The target is the flagellar export chaperone FliS from Gammaproteobacteria.

Target sequence: MLIAGAQDRIAEARGAMERQQVARQGELVGKAISIVDNLRVSLDHSKGGELAGNLGDLYDYMQRRLVEANATSDPAILAEVHGLLGTVREGWEAIPAEFRHSAT

Starting nanobody, numbered sequentially along the chain: QVQLVESGGGLVQAGGSLRLSCAASRSKFIIKVMGWYRQAPGKQRELVADIFSGGSPNYADSVKGRFTIARDNAKNTAYLQMNSLKPEDTAVYYCNALQTKPGAMMLWGQGTQVTVSS

Predicted starting complex, target first:
């Protein structure tokens, strides 16, 4: 699922960060950003209304935070975004499948 | 490939002002996030400010009220107005950008020295 895939890349990036593998860290954070961007662009604002708008803002925030996490090698920011994705994943799984915009 | 072209640094006395510019050249798409990080000698790189393509700015606490970030989407250019400069603002300032089209890429400028004398 896309959300779980983004969380996995973030966890791997935390590991690379702890080992000071800056190139690997950047690759993994970049992959996480790409997955979040796919989630963002898959939103259907015409059907989702205010919820789709708020979720889009949250995905934008996540991308901004991931850039900062990589730029500063700050694992706390990675943990923040990992947790936010977890929150979206929990809420997403509660929505009946016929109303979901993209797989997570 | 998109390149970040930086300008505007230099030497200034405490209390003075500088304006940094960063242009994303060769991009057909609006850059999603543009901003600045800074690194003083012996310190870790820290966020100064960034701004979304929709114009939503974000500032580090240490610069709020003194620095203003803005962007011109038609030129893919960001501007950092730095007022009331302090000696602790002395650092190399790096333009940073997040491109999401055609694919996700994090971009860095070469850095611009800002020196604030007391």
């Amino acid at each position: 699922m896309l959300i779980a895939g983004a969380q996995d890349r973030i966890a791997e990036a935390r590991g690379a960060m702890e080992r000071q593998q800056v190139a690997r860290q950047g690759e993994l954070v970049g992959k996480a950003i790409s997955i979040v961007d796919n989630l963002r662009v898959s939103l259907d604002h015409s059907k989702g209304g205010e919820l789709a708008g708020n979720l889009g803002d949250l995905y934008d925030y996540m991308q901004r935070r991931l850039v900062e996490a990589n730029a500063t090698s700050d694992p706390a920011i990675l943990a923040e975004v990992h947790g936010l994705l977890g929150t979206v994943r929990e809420g997403w799984e509660a929505i009946p499948a016929e109303f979901r915009h993209s797989a997570t | 490939q998109v390149q970040l072209v930086e300008s505007g640094g230099g030497l200034v006395q405490a209390g003075g002002s500088l304006r940094l510019s960063c242009a994303a050249s060769r991009s057909k798409f609006i850059i999603k996030v543009m901003g600045w990080y800074r690194q003083a000698p012996g310190k870790q790189r820290e966020l100064v400010a960034d701004i979304f393509s929709g114009g939503s700015p974000n500032y580090a606490d240490s610069v709020k009220g003194r620095f203003t970030i803005a962007r011109d989407n038609a030129k893919n250019t960001a501007y950092l107005q730095m007022n009331s400069l302090k000696p602790e603002d002395t650092a190399v300032y790096y333009c940073n950008a997040l491109q999401t089209k055609p694919g996700a890429m994090m971009l860095w400028g070469q850095g611009t020295q800002v020196t604030v004398s007391s």

All structures and effects described here are computed, and none has been confirmed by experiment.

The first variant is F29Y+A104T. The binder's Phe29, in CDR1, has no steady contact with the target, while Ala104, in CDR3, rests against target Ser34. The pair is predicted to improve binding and is carried forward. Tyr29 still makes no steady contact, but Thr104 reaches target Gly30 and Ile33 as well as Ser34. The branched threonine may cover this stretch of helix better than alanine, although the two mutations are not tested separately.

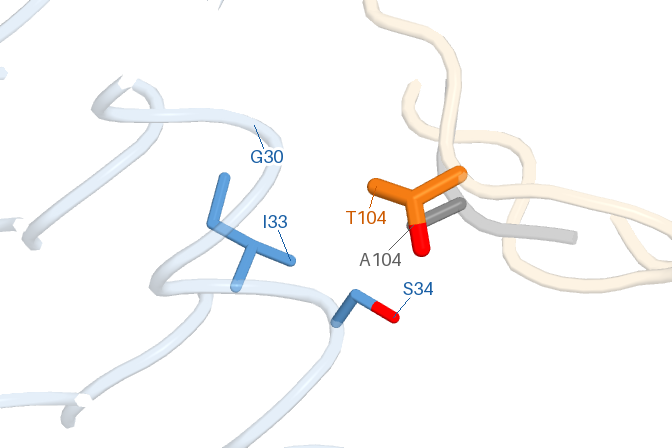
A104T beside target Gly30, Ile33 and Ser34, with the old side chain in gray, the new one in orange and target residues in blue. Each close-up shows one of several predicted models, with close polar atoms joined by dashes; the description keeps to bonds found in a majority of the models.

T104S+M106R alters that threonine together with CDR3 Met106, which lies against target Gly26, Val29, Ile33, Val67 and Asn70. Predicted affinity falls sharply. The variant has no reliable docked structure, so its contacts cannot be read. Placing a charge on a largely nonpolar patch is a plausible cause, and losing the threonine methyl group may add to it.

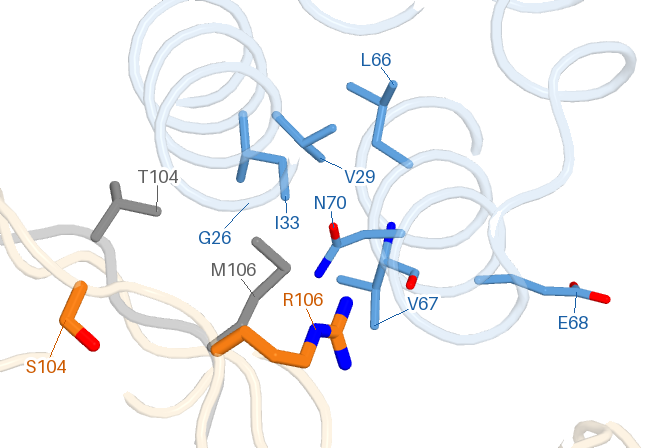
T104S+M106R overlaid on the earlier pose, with target Gly26, Val29, Ile33, Leu66, Val67, Glu68 and Asn70.

K32Y+D50V replaces two charged binder residues. Lys32, in CDR1, forms salt bridges with target Asp37 and Asp60, touches Gln63 and sits near the like-charged Arg40. Asp50, in CDR2, packs against target Arg64 and forms a salt bridge with it. This variant ranks far lower than the best design so far, and its placement on the target is uncertain. Neither tyrosine nor valine carries a charge, so the loss of ion pairing is the likely explanation.

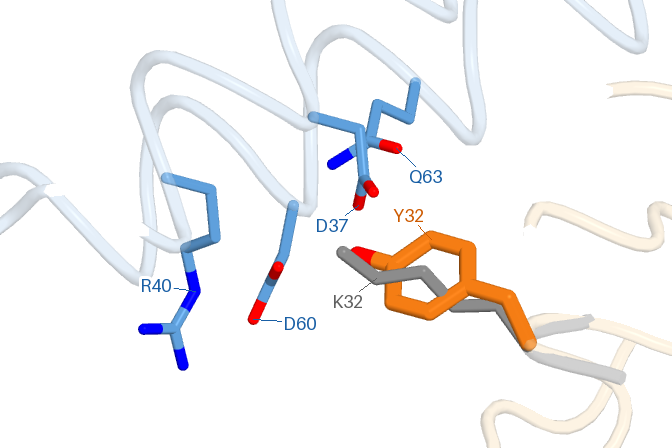
K32Y superimposed on the earlier pose, near target Asp37, Arg40, Asp60 and Gln63.

In K32T+D50G, the same partners of the target's aspartates and Arg64 become small residues. Computed binding goes down steeply, again without a dependable pose. Since small and bulky replacements fare alike, missing charge is a better common explanation than crowding, though neither variant separates the two positions.

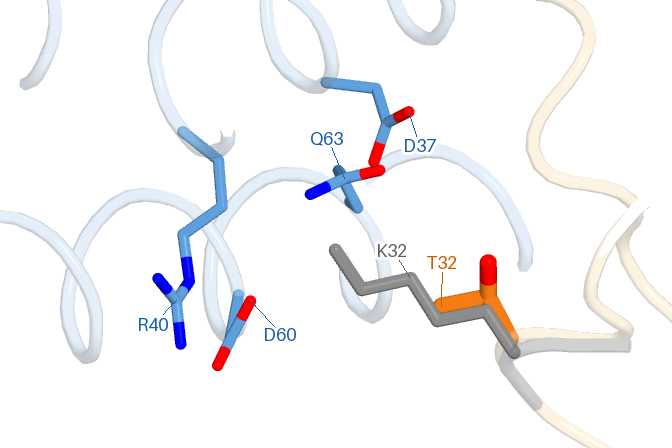
K32T superimposed on the earlier pose, near target Asp37, Arg40, Asp60 and Gln63.

I31M+S56E changes CDR1 Ile31, which has no lasting target contact, and CDR2 Ser56, which shares a backbone hydrogen bond with target Arg64. The combination is computed to be favorable and joins F29Y+A104T in the best design so far. Met31 makes no steady contact, Glu56 keeps the backbone bond, and binder Lys32 is no longer close to target Arg40. An added negative charge near Arg64 could help, but no new salt bridge appears, and the gain cannot be assigned to either mutation.

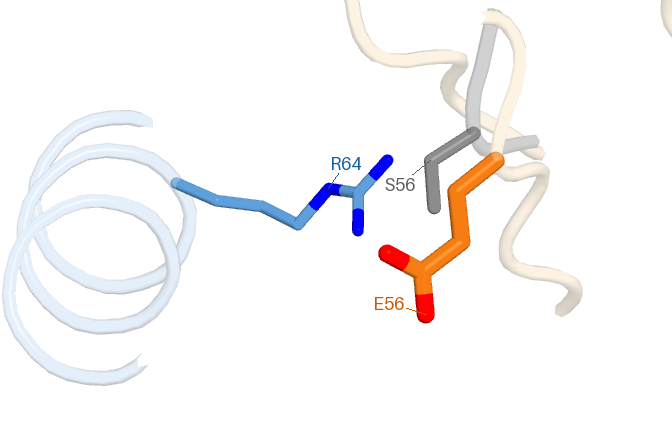
S56E next to target Arg64.

D50E+T100Y lengthens the binder acid that pairs with target Arg64 and enlarges CDR3 Thr100, which touches target Asp37. These mutations are predicted to impair binding severely. No trustworthy pose emerges. The longer acid may fit less well, or the tyrosine ring may crowd the region where binder Lys32 meets target Asp37.

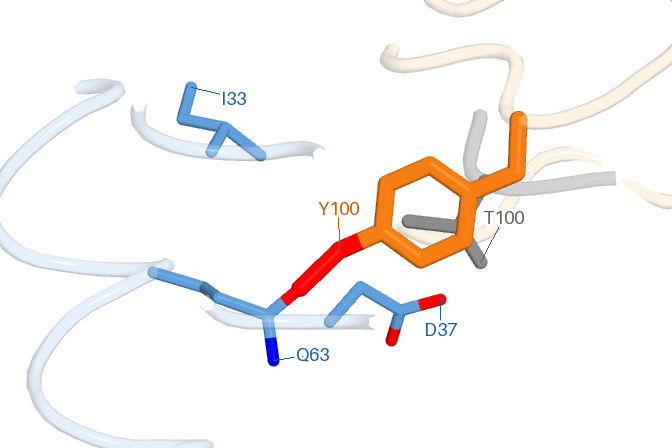
T100Y with target Ile33, Asp37 and Gln63.

L98F acts on a CDR3 leucine that packs against target Ile33 and Val67. There is a large fall in predicted affinity. Phe98 keeps these neighbors and reaches target Gly30, but the nanobody shifts. Binder Lys32 loses target Asp60 and Gln63, and binder Asp50 no longer packs against Arg64. New contacts from binder Phe52 to target Gln63 and from binder Asn58 to Arg64 evidently do not compensate. The ring seems too bulky to fit without disturbing the charged contacts nearby.

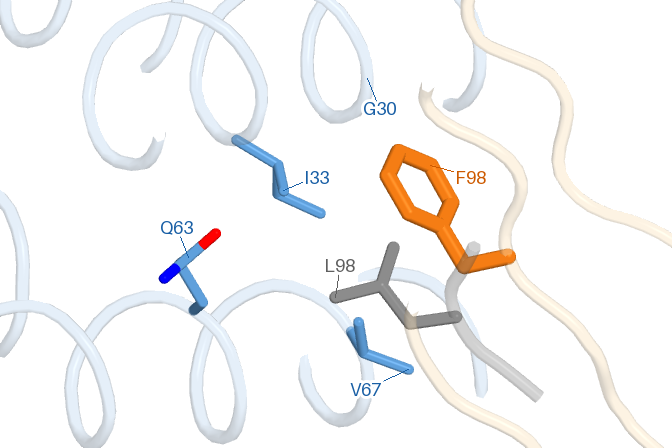
L98F among target Gly30, Ile33, Gln63 and Val67.

K32R exchanges the lysine that bridges target Asp37 and Asp60 and touches Gln63. Computed binding is essentially unchanged, and lysine is retained. Arg32 preserves the salt bridges and hydrogen-bonds to Gln63, but it also lies against the positively charged target Arg40. The added contact and the repulsion may offset each other.

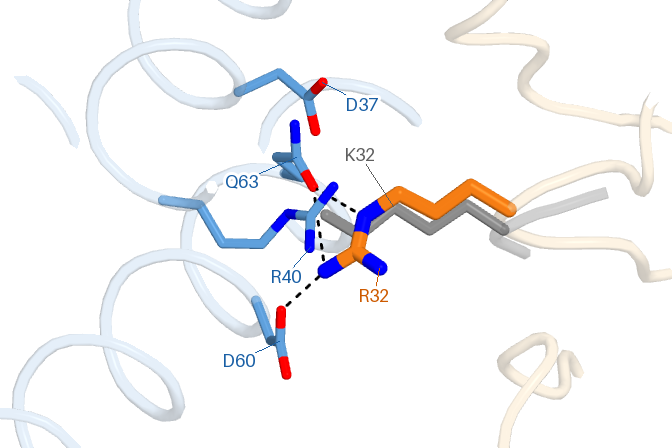
K32R with target Asp37, Arg40, Asp60 and Gln63.

D50E, now on its own, adds a methylene group to the binder's salt-bridge partner for target Arg64. The variant ranks lower. Glu50 still pairs with Arg64, but its carboxylate comes close to target Glu68, suggesting that aspartate's shorter reach limits repulsion. The loss is smaller than with D50E+T100Y, which implies that Tyr100 contributes to that earlier drop.

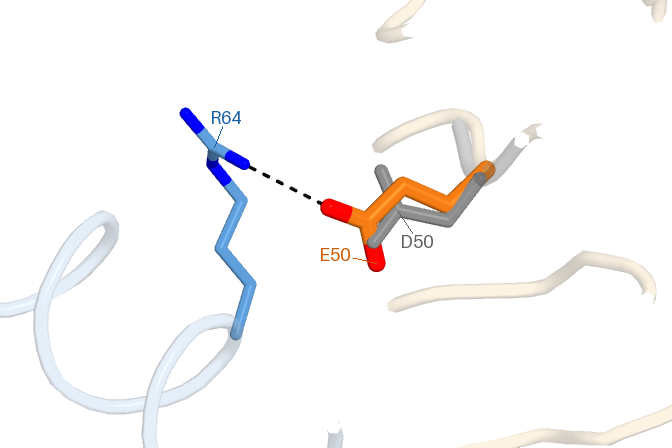
D50E beside target Arg64.

I51L+F52I changes adjacent CDR2 residues. Ile51 only grazes target Arg64, whereas Phe52 packs against target Asp60 and Arg64. Predicted affinity stays about level, and the pair is not adopted. Leu51 has no steady contact, and Ile52 keeps Asp60 but loses Arg64. The aromatic ring therefore appears dispensable, at least alongside Leu51.

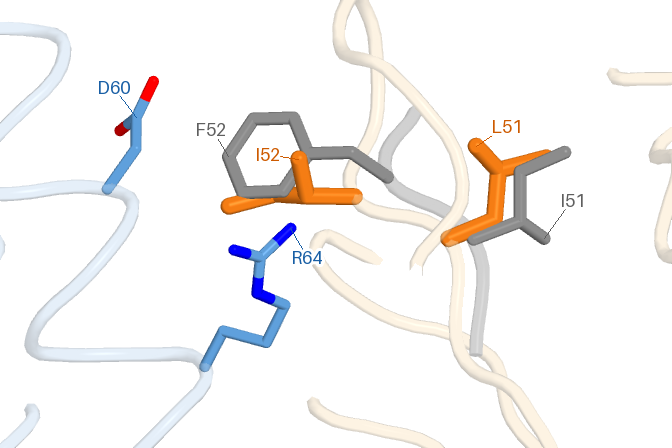
I51L+F52I with target Asp60 and Arg64.

M106L shortens the binder side chain that, in the best design so far, touches target Val29, Ile33, Val67 and Asn70. The mutation is computed to be roughly neutral, so methionine stays. Leu106 gives up Val29 and Asn70 while holding Ile33 and Val67. Nonpolar contact with the latter residues may be what matters most, consistent with the large loss in the variant containing Arg106.

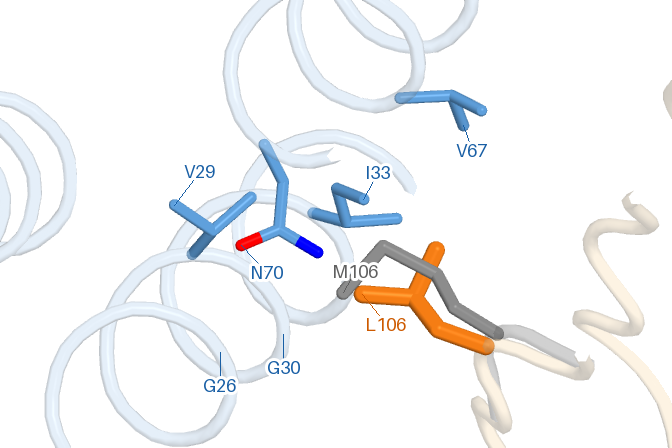
M106L with target Gly26, Val29, Gly30, Ile33, Val67 and Asn70.

I51L+E56G combines a change at binder Ile51, at the fringe of target Arg64, with removal of the side chain of Glu56, whose link to Arg64 is a backbone hydrogen bond. Computed binding goes down. Leu51 still brushes Arg64 and Gly56 keeps the bond, but binder Asp50 loses its packing against that arginine. Glycine may loosen the loop or remove a useful negative charge. It is the likelier cause, given that I51L is tolerated with F52I, but it is not tested alone.

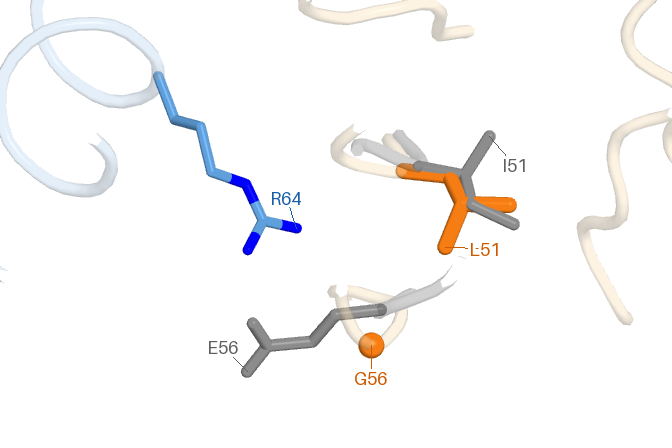
I51L+E56G near target Arg64.

K32S puts a short, neutral residue in place of the binder lysine that pairs with target Asp37 and Asp60. This is predicted to impair binding. Ser32 makes no salt bridges and only skims target Gln63. Together with the tolerance of arginine, this points to a need for a long, positive side chain. The penalty is milder than in the earlier variants that change positions 32 and 50 together.

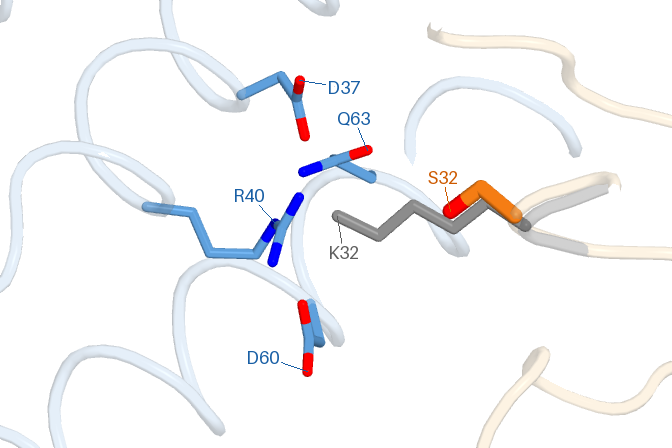
K32S with target Asp37, Arg40, Asp60 and Gln63.

K32R+T100V alters two binder residues that meet target Asp37, the lysine through a salt bridge and the threonine through packing. The variant ranks about the same as the best design so far and is set aside. Arg32 again pairs with target Asp37 and Asp60, and Val100 still touches Asp37, while binder Thr104 loses target Ser34. Valine resembles threonine in shape, so compact size seems more important at position 100 than the hydroxyl group.

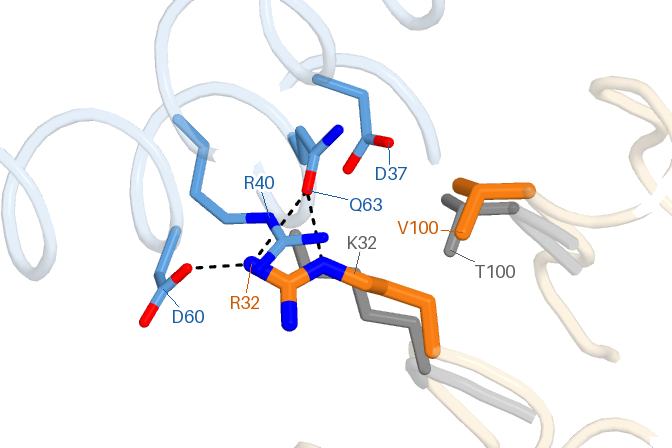
K32R+T100V with target Asp37, Arg40, Asp60 and Gln63.

I51Y introduces an aromatic ring where the binder's isoleucine makes only marginal contact with target Arg64. It is computed to be unfavorable. Tyr51 has no steady target contact, and the interface offers little explanation. The larger side chain may disturb the packing that supports CDR2.

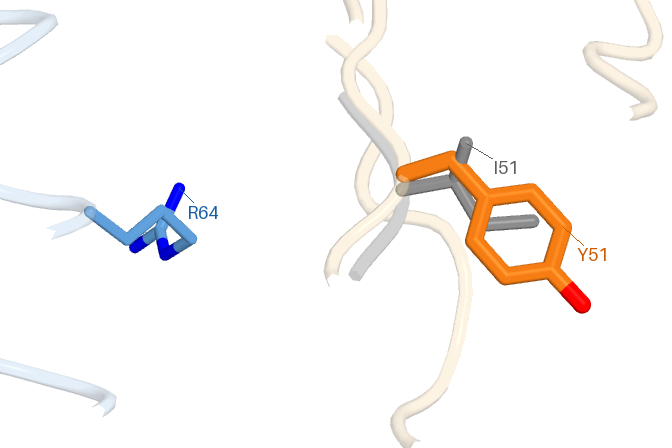
I51Y near target Arg64.

V33L extends a CDR1 valine that has no persistent contact with the target. Predicted affinity rises, and the mutation is kept. Leu33 packs against target Arg64 and Val67, and binder Asn58 also gains contact with Arg64. The extra carbon probably lets leucine fill space between the nonpolar stem of the arginine and the target valine.

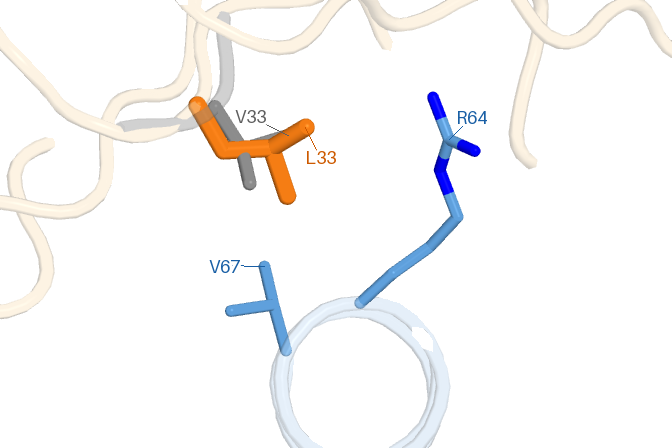
V33L with target Arg64 and Val67.

D50W places a large, uncharged side chain where the binder's aspartate packs and pairs with target Arg64. The variant ranks much lower. Trp50 still touches Arg64, but the salt bridge is gone and the nanobody moves, so that binder Lys32 loses target Asp60 and Gln63. Framework Tyr37 gains packing and a hydrogen bond to the backbone of target Val67, apparently too little to make up for the lost ion pairs.

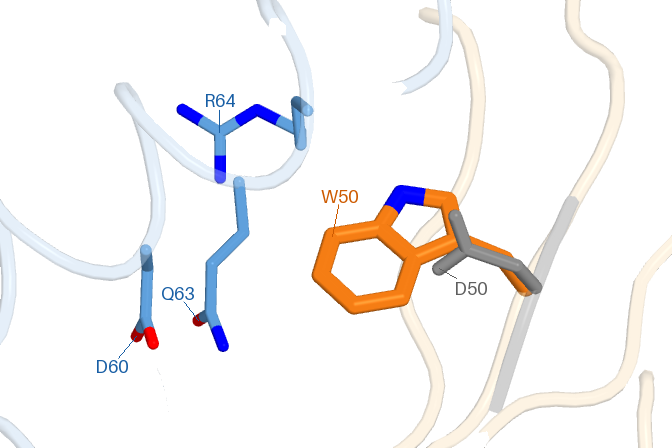
D50W with target Asp60, Gln63 and Arg64, with the earlier binder overlaid on the new pose.

The best design overall carries F29Y+I31M+V33L+S56E+A104T. It ranks far higher than the starting nanobody, and its interface is predicted with confidence.

Final sequence: QVQLVESGGGLVQAGGSLRLSCAASRSKYIMKLMGWYRQAPGKQRELVADIFSGGEPNYADSVKGRFTIARDNAKNTAYLQMNSLKPEDTAVYYCNALQTKPGTMMLWGQGTQVTVSS

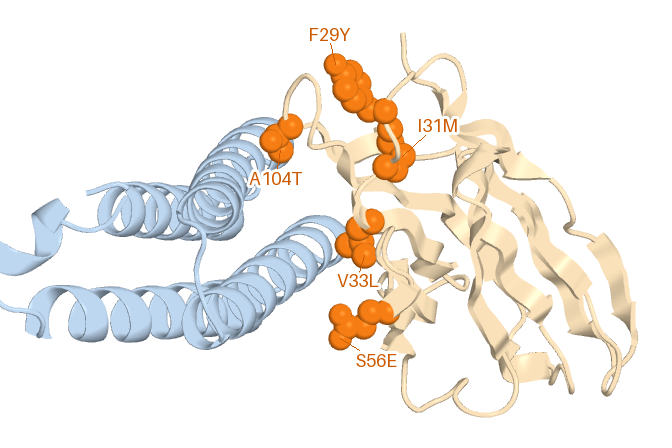
The final complex, with the target in pale blue, the binder in pale orange and side chains that differ from the start as orange spheres.

On this helical face of FliS, the predictions favor matched charges beside snug nonpolar packing. Binder position 32 needs lysine or arginine to reach target Asp37 and Asp60. Position 50 does best with aspartate, which pairs with target Arg64, while even glutamate is less suitable. The target's nonpolar patch around Ile33 and Val67 suits medium-sized side chains on the binder: leucine at 33 and 98, and methionine or leucine at 106. Position 100 accepts compact threonine or valine. Thr104 and Glu56 are worth retaining, although each enters alongside another mutation. Binder framework residues Tyr37, Leu47 and Trp108 complete the interface against target Glu68, Ala71 and Thr72, but are never varied.

The predictions argue against removing the charge at binder position 32 or 50, and against the bulky aromatics tried at 50, 51 and 98. Paired mutations also cast doubt on tyrosine at 100, arginine at 106 and glycine at 56. Added bulk is favored where it appears to fill a gap while leaving the salt bridges in place.